A small, largely helical protein offers a binder little to hold. The site considered here mixes exposed hydrophobic side chains, which need a close-fitting cover, with acidic residues and loop backbone, which need polar partners if they lose their water. The target was a carrier domain-containing protein from Actinomycetes, and the binder was a nanobody.

Target sequence: MMSAQSPEAIIQAHWCDVLGVEEALPEDGFFELGGHSLLAIELLERIESELGIEIPADVLFVEGTLSAVLNAAGKAMAQ

Starting nanobody: QVQLQESGGGLVQAGGSLRLSCAASGRLSDNAIMGWFRQAPGKEREFVAAVFLAVGSTYNADSVKGRFTISRDNAKNTVSLQMNSLKPEDTAVYYCAARENSGSRRGGAFYWGQGTQVTVSS

All structures and changes in binding were computed, and none was measured. Numbering runs sequentially along each chain and follows no antibody scheme. Mutations were always in the binder, and target residues are identified as such.

## Variant 1

Ile33Arg, Ala54Val, Gly107Leu and Phe110Tyr came together. Ile33 had rested on target Phe31 and Phe61, and Phe110 on the latter. Ala54 had met target Ser37 and Leu38, while Gly107 grazed target Phe31 and Glu32.

The set made for a worse predicted binder, with no reliable placement, and was dropped. A charge between aromatic rings may have been costly, but Ile33Arg was not isolated.

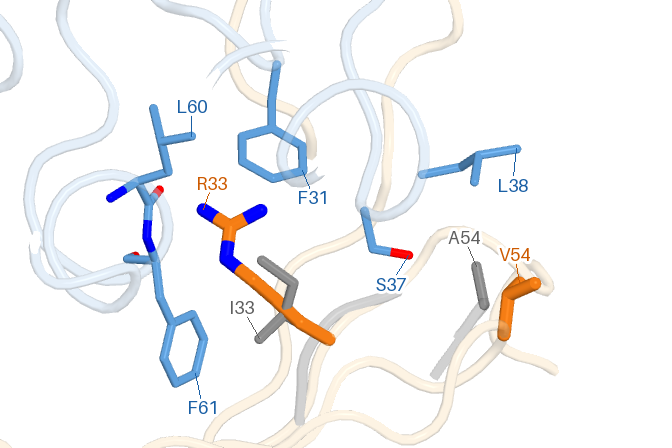
Ile33Arg and Ala54Val overlaid on the earlier pose near target Phe31, Ser37 and Phe61, with old side chains gray, new ones orange and target residues blue. In every panel, a dashed line is a polar contact in that particular model; a bond that most other predictions lack is treated as absent in the text.

## Variant 2

The mutations were Asn31Thr, Ala50Leu, Val55Leu and Asn101Ser. Asn31 had contacted target His36 and Ser37, Ala50 target Phe61, and Val55 target Leu38 and Ile41. Asn101 had hydrogen-bonded to the target backbone at Phe31, Gly34 and Gly35.

This variant was predicted to bind far more strongly and became the best design so far. Leu50 additionally reached target Ala57, Thr31 and Leu55 kept their predecessors' partners, and Ser101 lost the hydrogen bonds. Binder Arg99 gained a salt bridge to target Glu32, while binder Phe47 left target Phe61 and Val62. Fuller hydrophobic packing may explain the gain, though no single mutation can be credited.

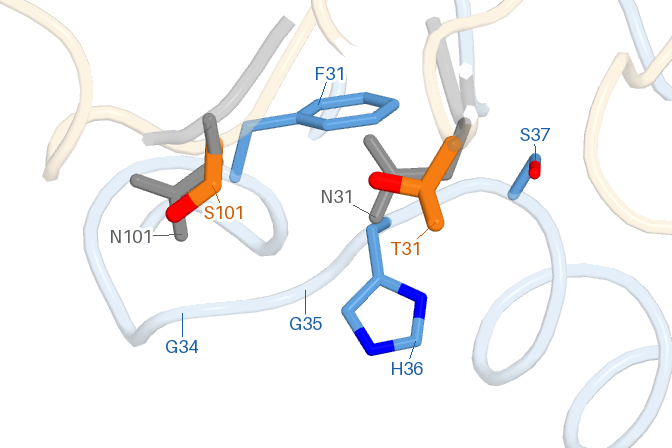
Asn101Ser and Asn31Thr beside target Phe31, Gly34, Gly35, His36 and Ser37.

## Variant 3

Glu100Leu replaced a CDR3 residue that only brushed target Phe31.

The modelled nanobody now bound more readily, and the mutation was kept. Leu100 had no lasting target contact, but backbone hydrogen bonds appeared from binder Ala32 and Leu53 to target Ser37, and from binder Gly107 to target Phe31. The salt bridge disappeared, as did a bond from binder Thr31 to target Ser37. The benefit was probably indirect, through loop shape or less negative charge near an acidic target.

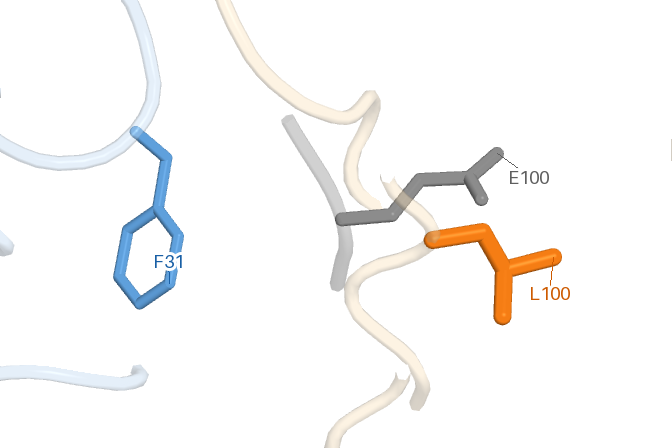
Glu100Leu near target Phe31.

## Variant 4

Tyr59Trp was paired with Ser102Tyr. Tyr59 had lain against target Ala57, and Ser102 had no consistent partner.

Predicted affinity fell sharply, no dependable complex emerged, and both were discarded. The larger ring at 59 may have fitted poorly, although this pair alone could not show that.

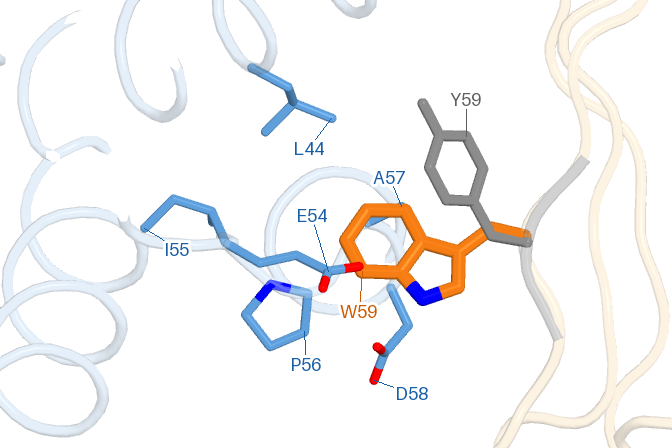
Tyr59Trp overlaid on the earlier pose near target Pro56, Ala57 and Asp58.

## Variant 5

Leu55Tyr came with Arg106Gln. Leu55 had covered target Leu38 and Ile41, while Arg106 skimmed target Phe31, Glu32 and Leu33.

Computed binding deteriorated greatly against the best design so far, leaving the nanobody's position uncertain, and neither was kept. Tyrosine was perhaps too bulky for that aliphatic patch, but the lost positive charge could also have mattered.

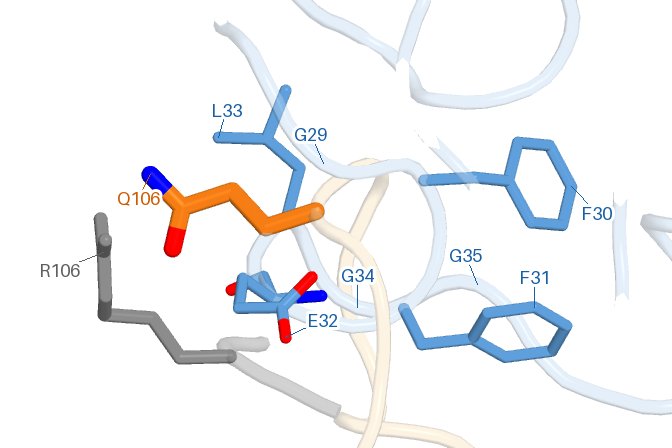
Arg106Gln overlaid on the earlier pose near target Phe31, Glu32 and Leu33.

## Variant 6

Leu55Ser alone changed the side chain lying over target Leu38 and Ile41.

It made for a far worse predicted binder, with no trustworthy pose, and leucine stayed. Small, polar serine presumably could not shield these hydrophobic residues from water.

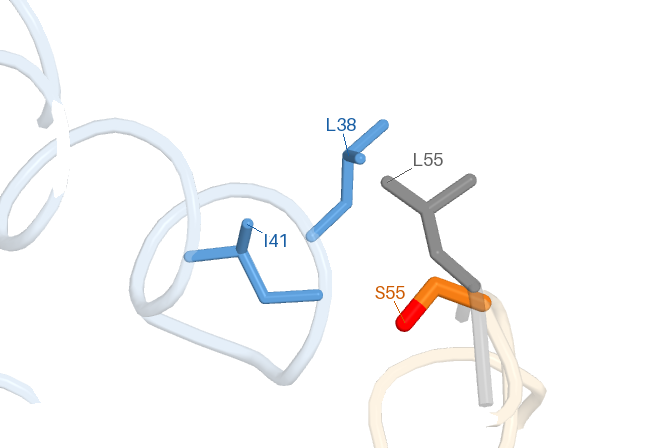
Leu55Ser overlaid on the earlier pose beside target Leu38 and Ile41.

## Variant 7

Leu50Ile and Leu55Ile exchanged two leucines for their isomer. Leu50 had touched target Ala57, Asp58 and Phe61, and Leu55 target Leu38 and Ile41.

The variant was expected to bind far less strongly, could not be placed with confidence, and was dropped. Isoleucine is similarly hydrophobic but branches nearer the backbone, so shape probably mattered at one or both positions.

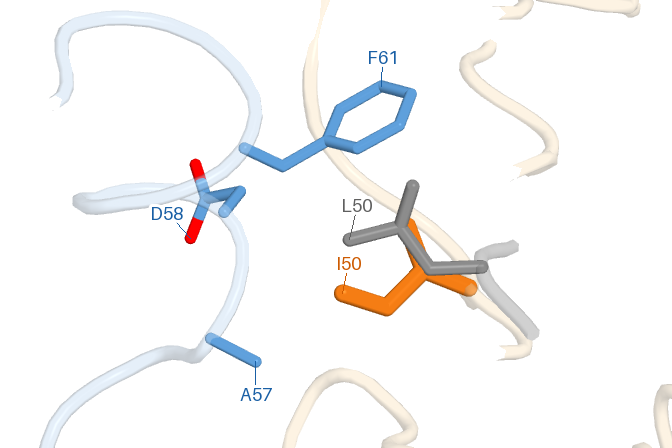
Leu50Ile beside target Ala57, Asp58 and Phe61.

## Variant 8

Ala97Asn and Arg99Asn altered two residues resting on target Phe61. Arg99 had also touched target Phe31 and hydrogen-bonded to the backbone of target Phe61 and Val62.

The nanobody was now predicted to bind much less readily, with no settled orientation, and the pair was rejected. Asparagine likely lacked the reach needed at 99, or was too polar at 97.

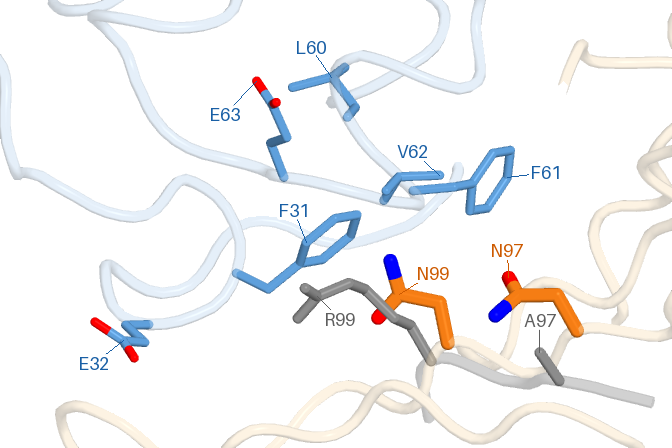
Arg99Asn and Ala97Asn near target Phe31, Phe61 and Val62.

## Variant 9

This variant combined Leu50Lys, Leu53Gln, Ser57Phe and Tyr59Trp. Leu50 had sat against target Ala57, Asp58 and Phe61, and the Leu53 backbone had bonded to target Ser37. Ser57 had grazed target Ile41, and Tyr59 had met target Ala57.

Modelled affinity was greatly reduced, no credible complex formed, and nothing was retained. Burying lysine at 50 is one of several possible causes.

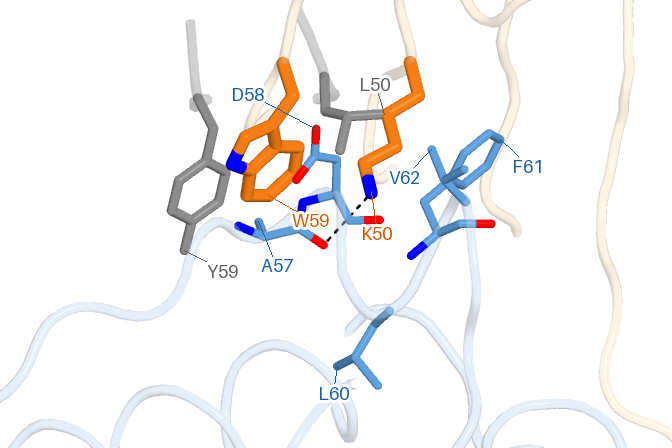
Leu50Lys and Tyr59Trp near target Ala57, Asp58 and Phe61.

## Variant 10

Asp30Ser, Ile33Leu, Leu50Gly and Phe110Tyr were made together. Asp30 had just reached target Ser37, whereas Ile33, Leu50 and Phe110 all bordered target Phe61.

Predicted binding deteriorated steeply, the pose was unresolved, and the set was dropped. Reshaping several walls around that ring, and removing one outright, probably spoiled the fit.

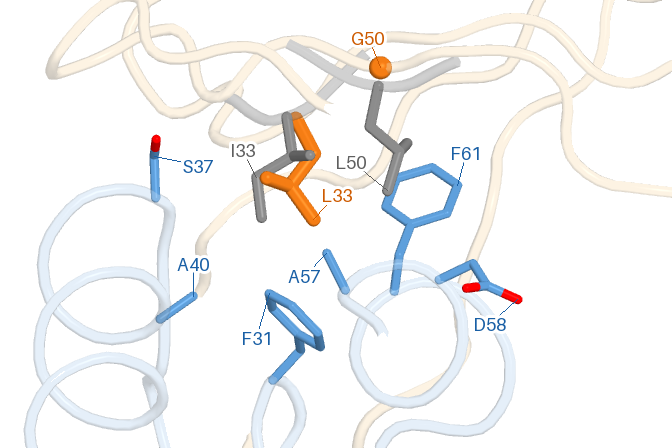
Ile33Leu and Leu50Gly overlaid on the earlier pose near target Phe31, Ala57 and Phe61.

## Variant 11

Tyr59Trp was tried by itself, at the residue leaning on target Ala57.

This made for a much worse predicted binder with no reliable placement, so tyrosine stayed. Tryptophan may be too large here, or the hydroxyl may matter. This mutation could have sufficed to sink variants 4 and 9, though that does not clear their other mutations.

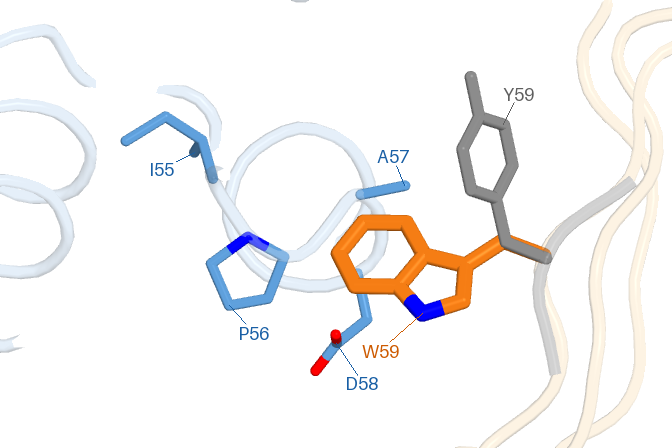
Tyr59Trp overlaid on the earlier pose beside target Ile55, Pro56, Ala57 and Asp58.

## Variant 12

Thr31Asp accompanied Ser57Trp. Thr31 had touched target His36 and shared a backbone hydrogen bond with target Ser37, while Ser57 scarcely reached target Ile41.

The variant was predicted to bind more strongly and became the best design so far. Asp31 preserved the contacts of threonine, and Trp57 lay across target Ile41 and Ala57. The added hydrophobic cover is the likelier explanation, but the mutations were not separated.

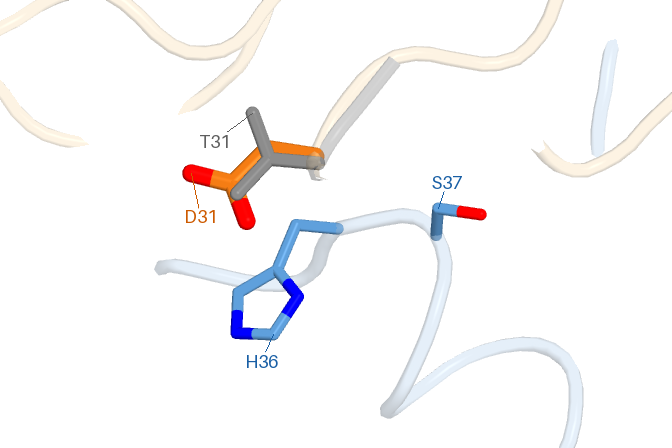
Thr31Asp beside target His36 and Ser37.

## Variant 13

The mutations were Leu50Gln, Phe52Ile, Ala54Asp and Gly108Ser. Leu50 had contacted target Ala57, Asp58 and Phe61, Phe52 target Ala40, Ile41 and Ala57, and Ala54 target Ser37 and Leu38. Gly108 had bonded backbone to backbone with target Phe31.

The modelled nanobody bound far less readily and was set aside. Gln50 gained a hydrogen bond to the target Ala57 backbone, but Ile52 touched only target Ser37 and Ile41. Binder residues 32, 53 and 54 lost their bonds to target Ser37, and 108 its bond to target Phe31. New hydrogen bonds from binder Asp31 and Arg99 apparently could not compensate.

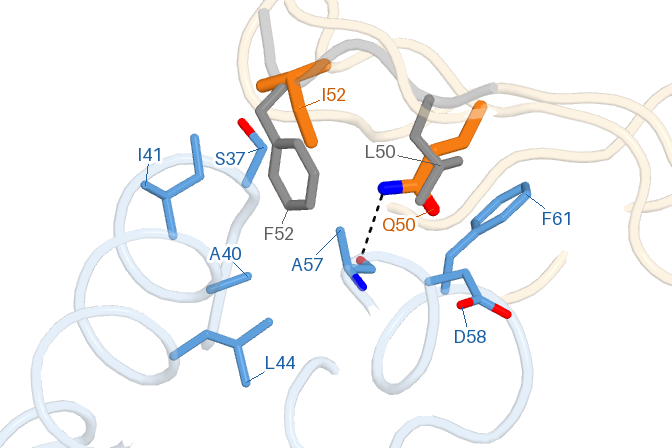
Phe52Ile and Leu50Gln among target Ser37, Ala40, Ile41, Ala57 and Phe61.

## Variant 14

Ile33Gly was combined with Tyr59Phe. Ile33 had nestled against target Phe31, Ser37 and Phe61, and Tyr59 against target Pro56 and Ala57.

Computed affinity was much reduced, and neither was kept. Gly33 merely grazed target Phe61, Phe59 retained only target Ala57, and binder Phe52 lost target Ala40 and Ala57. A cavity at 33 probably loosened its surroundings, though the missing hydroxyl at 59 may have contributed.

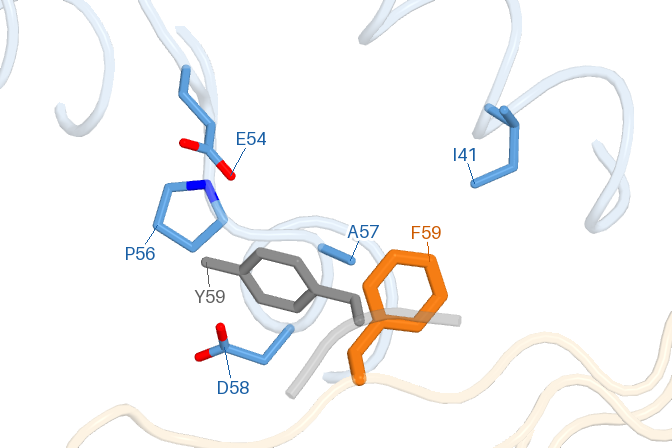
Tyr59Phe near target Pro56, Ala57 and Asp58.

## Variant 15

Arg106Asp reversed the charge of a residue lying against target Glu32.

Predicted binding held about steady, and the best design so far kept its arginine. Asp106 made only glancing contact with the glutamate. This position was probably exposed enough for water to screen either charge.

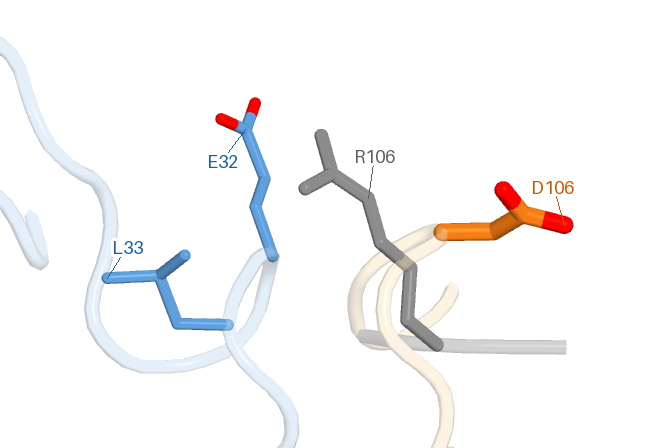
Arg106Asp beside target Glu32 and Leu33.

## Variant 16

Asp31Tyr, Ile33Val, Trp57Phe and Ser101Ala came together. Asp31 had met target His36 and Ser37, Ile33 target Phe31, Ser37 and Phe61, and Trp57 target Ile41 and Ala57. Ser101 had hydrogen-bonded to the target Gly35 backbone.

The variant was predicted to bind far less strongly and was discarded. Smaller side chains at 33 and 57 may have left gaps, but without a dependable structure the contacts could not settle the cause.

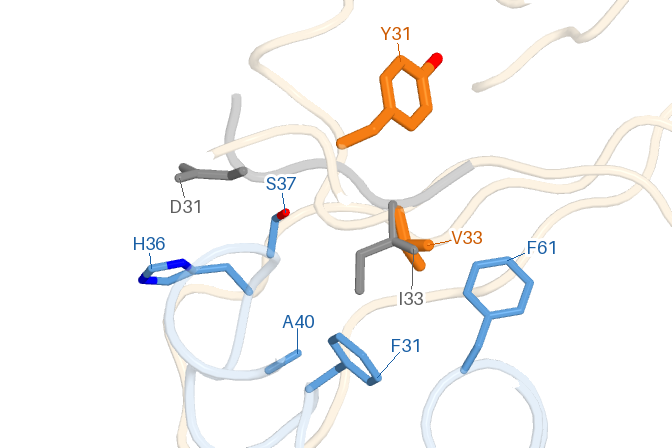
Ile33Val and Asp31Tyr overlaid on the earlier pose near target Phe31, His36, Ser37 and Phe61.

## The resulting design

Variant 12 was the best overall, with predicted binding far better than at the start and a confidently modelled interface. It carried Asn31Asp, Ala50Leu, Val55Leu, Ser57Trp, Glu100Leu and Asn101Ser.

Final sequence: QVQLQESGGGLVQAGGSLRLSCAASGRLSDDAIMGWFRQAPGKEREFVALVFLALGWTYNADSVKGRFTISRDNAKNTVSLQMNSLKPEDTAVYYCAARLSSGSRRGGAFYWGQGTQVTVSS

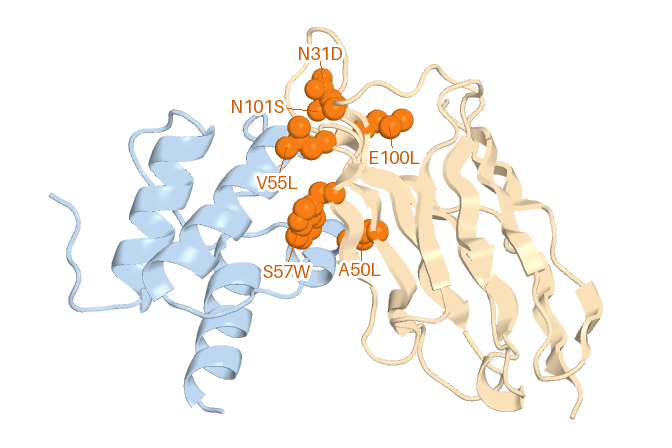
The final complex, with the target pale blue, the binder pale orange and side chains differing from the start as orange spheres.

## What this target wants

The predictions favor a snug, mostly nonpolar enclosure for target Phe61, built from binder Ile33, Phe37, Leu50, Ala97 and Phe110, with the long binder Arg99 reaching the adjoining target backbone. They also favor hydrophobic cover from CDR2: leucine at 55 over target Leu38 and Ile41, phenylalanine at 52 and tryptophan at 57 over target Ile41 and Ala57, and tyrosine at 59 beside target Pro56.

Polar recognition in the models came mainly from backbone, with binder residues 31, 32, 53 and 54 bonding to target Ser37, and binder Gly107 and Gly108 to target Phe31. Leucine was preferred to glutamate at binder position 100, while charge at 106 mattered little.

The clearest mutations to avoid are Leu55Ser and Tyr59Trp, each predicted to be very damaging alone. On the weaker evidence of combined mutations, the predictions also disfavor putting charge, polarity, cavities or different branching at binder positions 33 and 50, and shortening Arg99.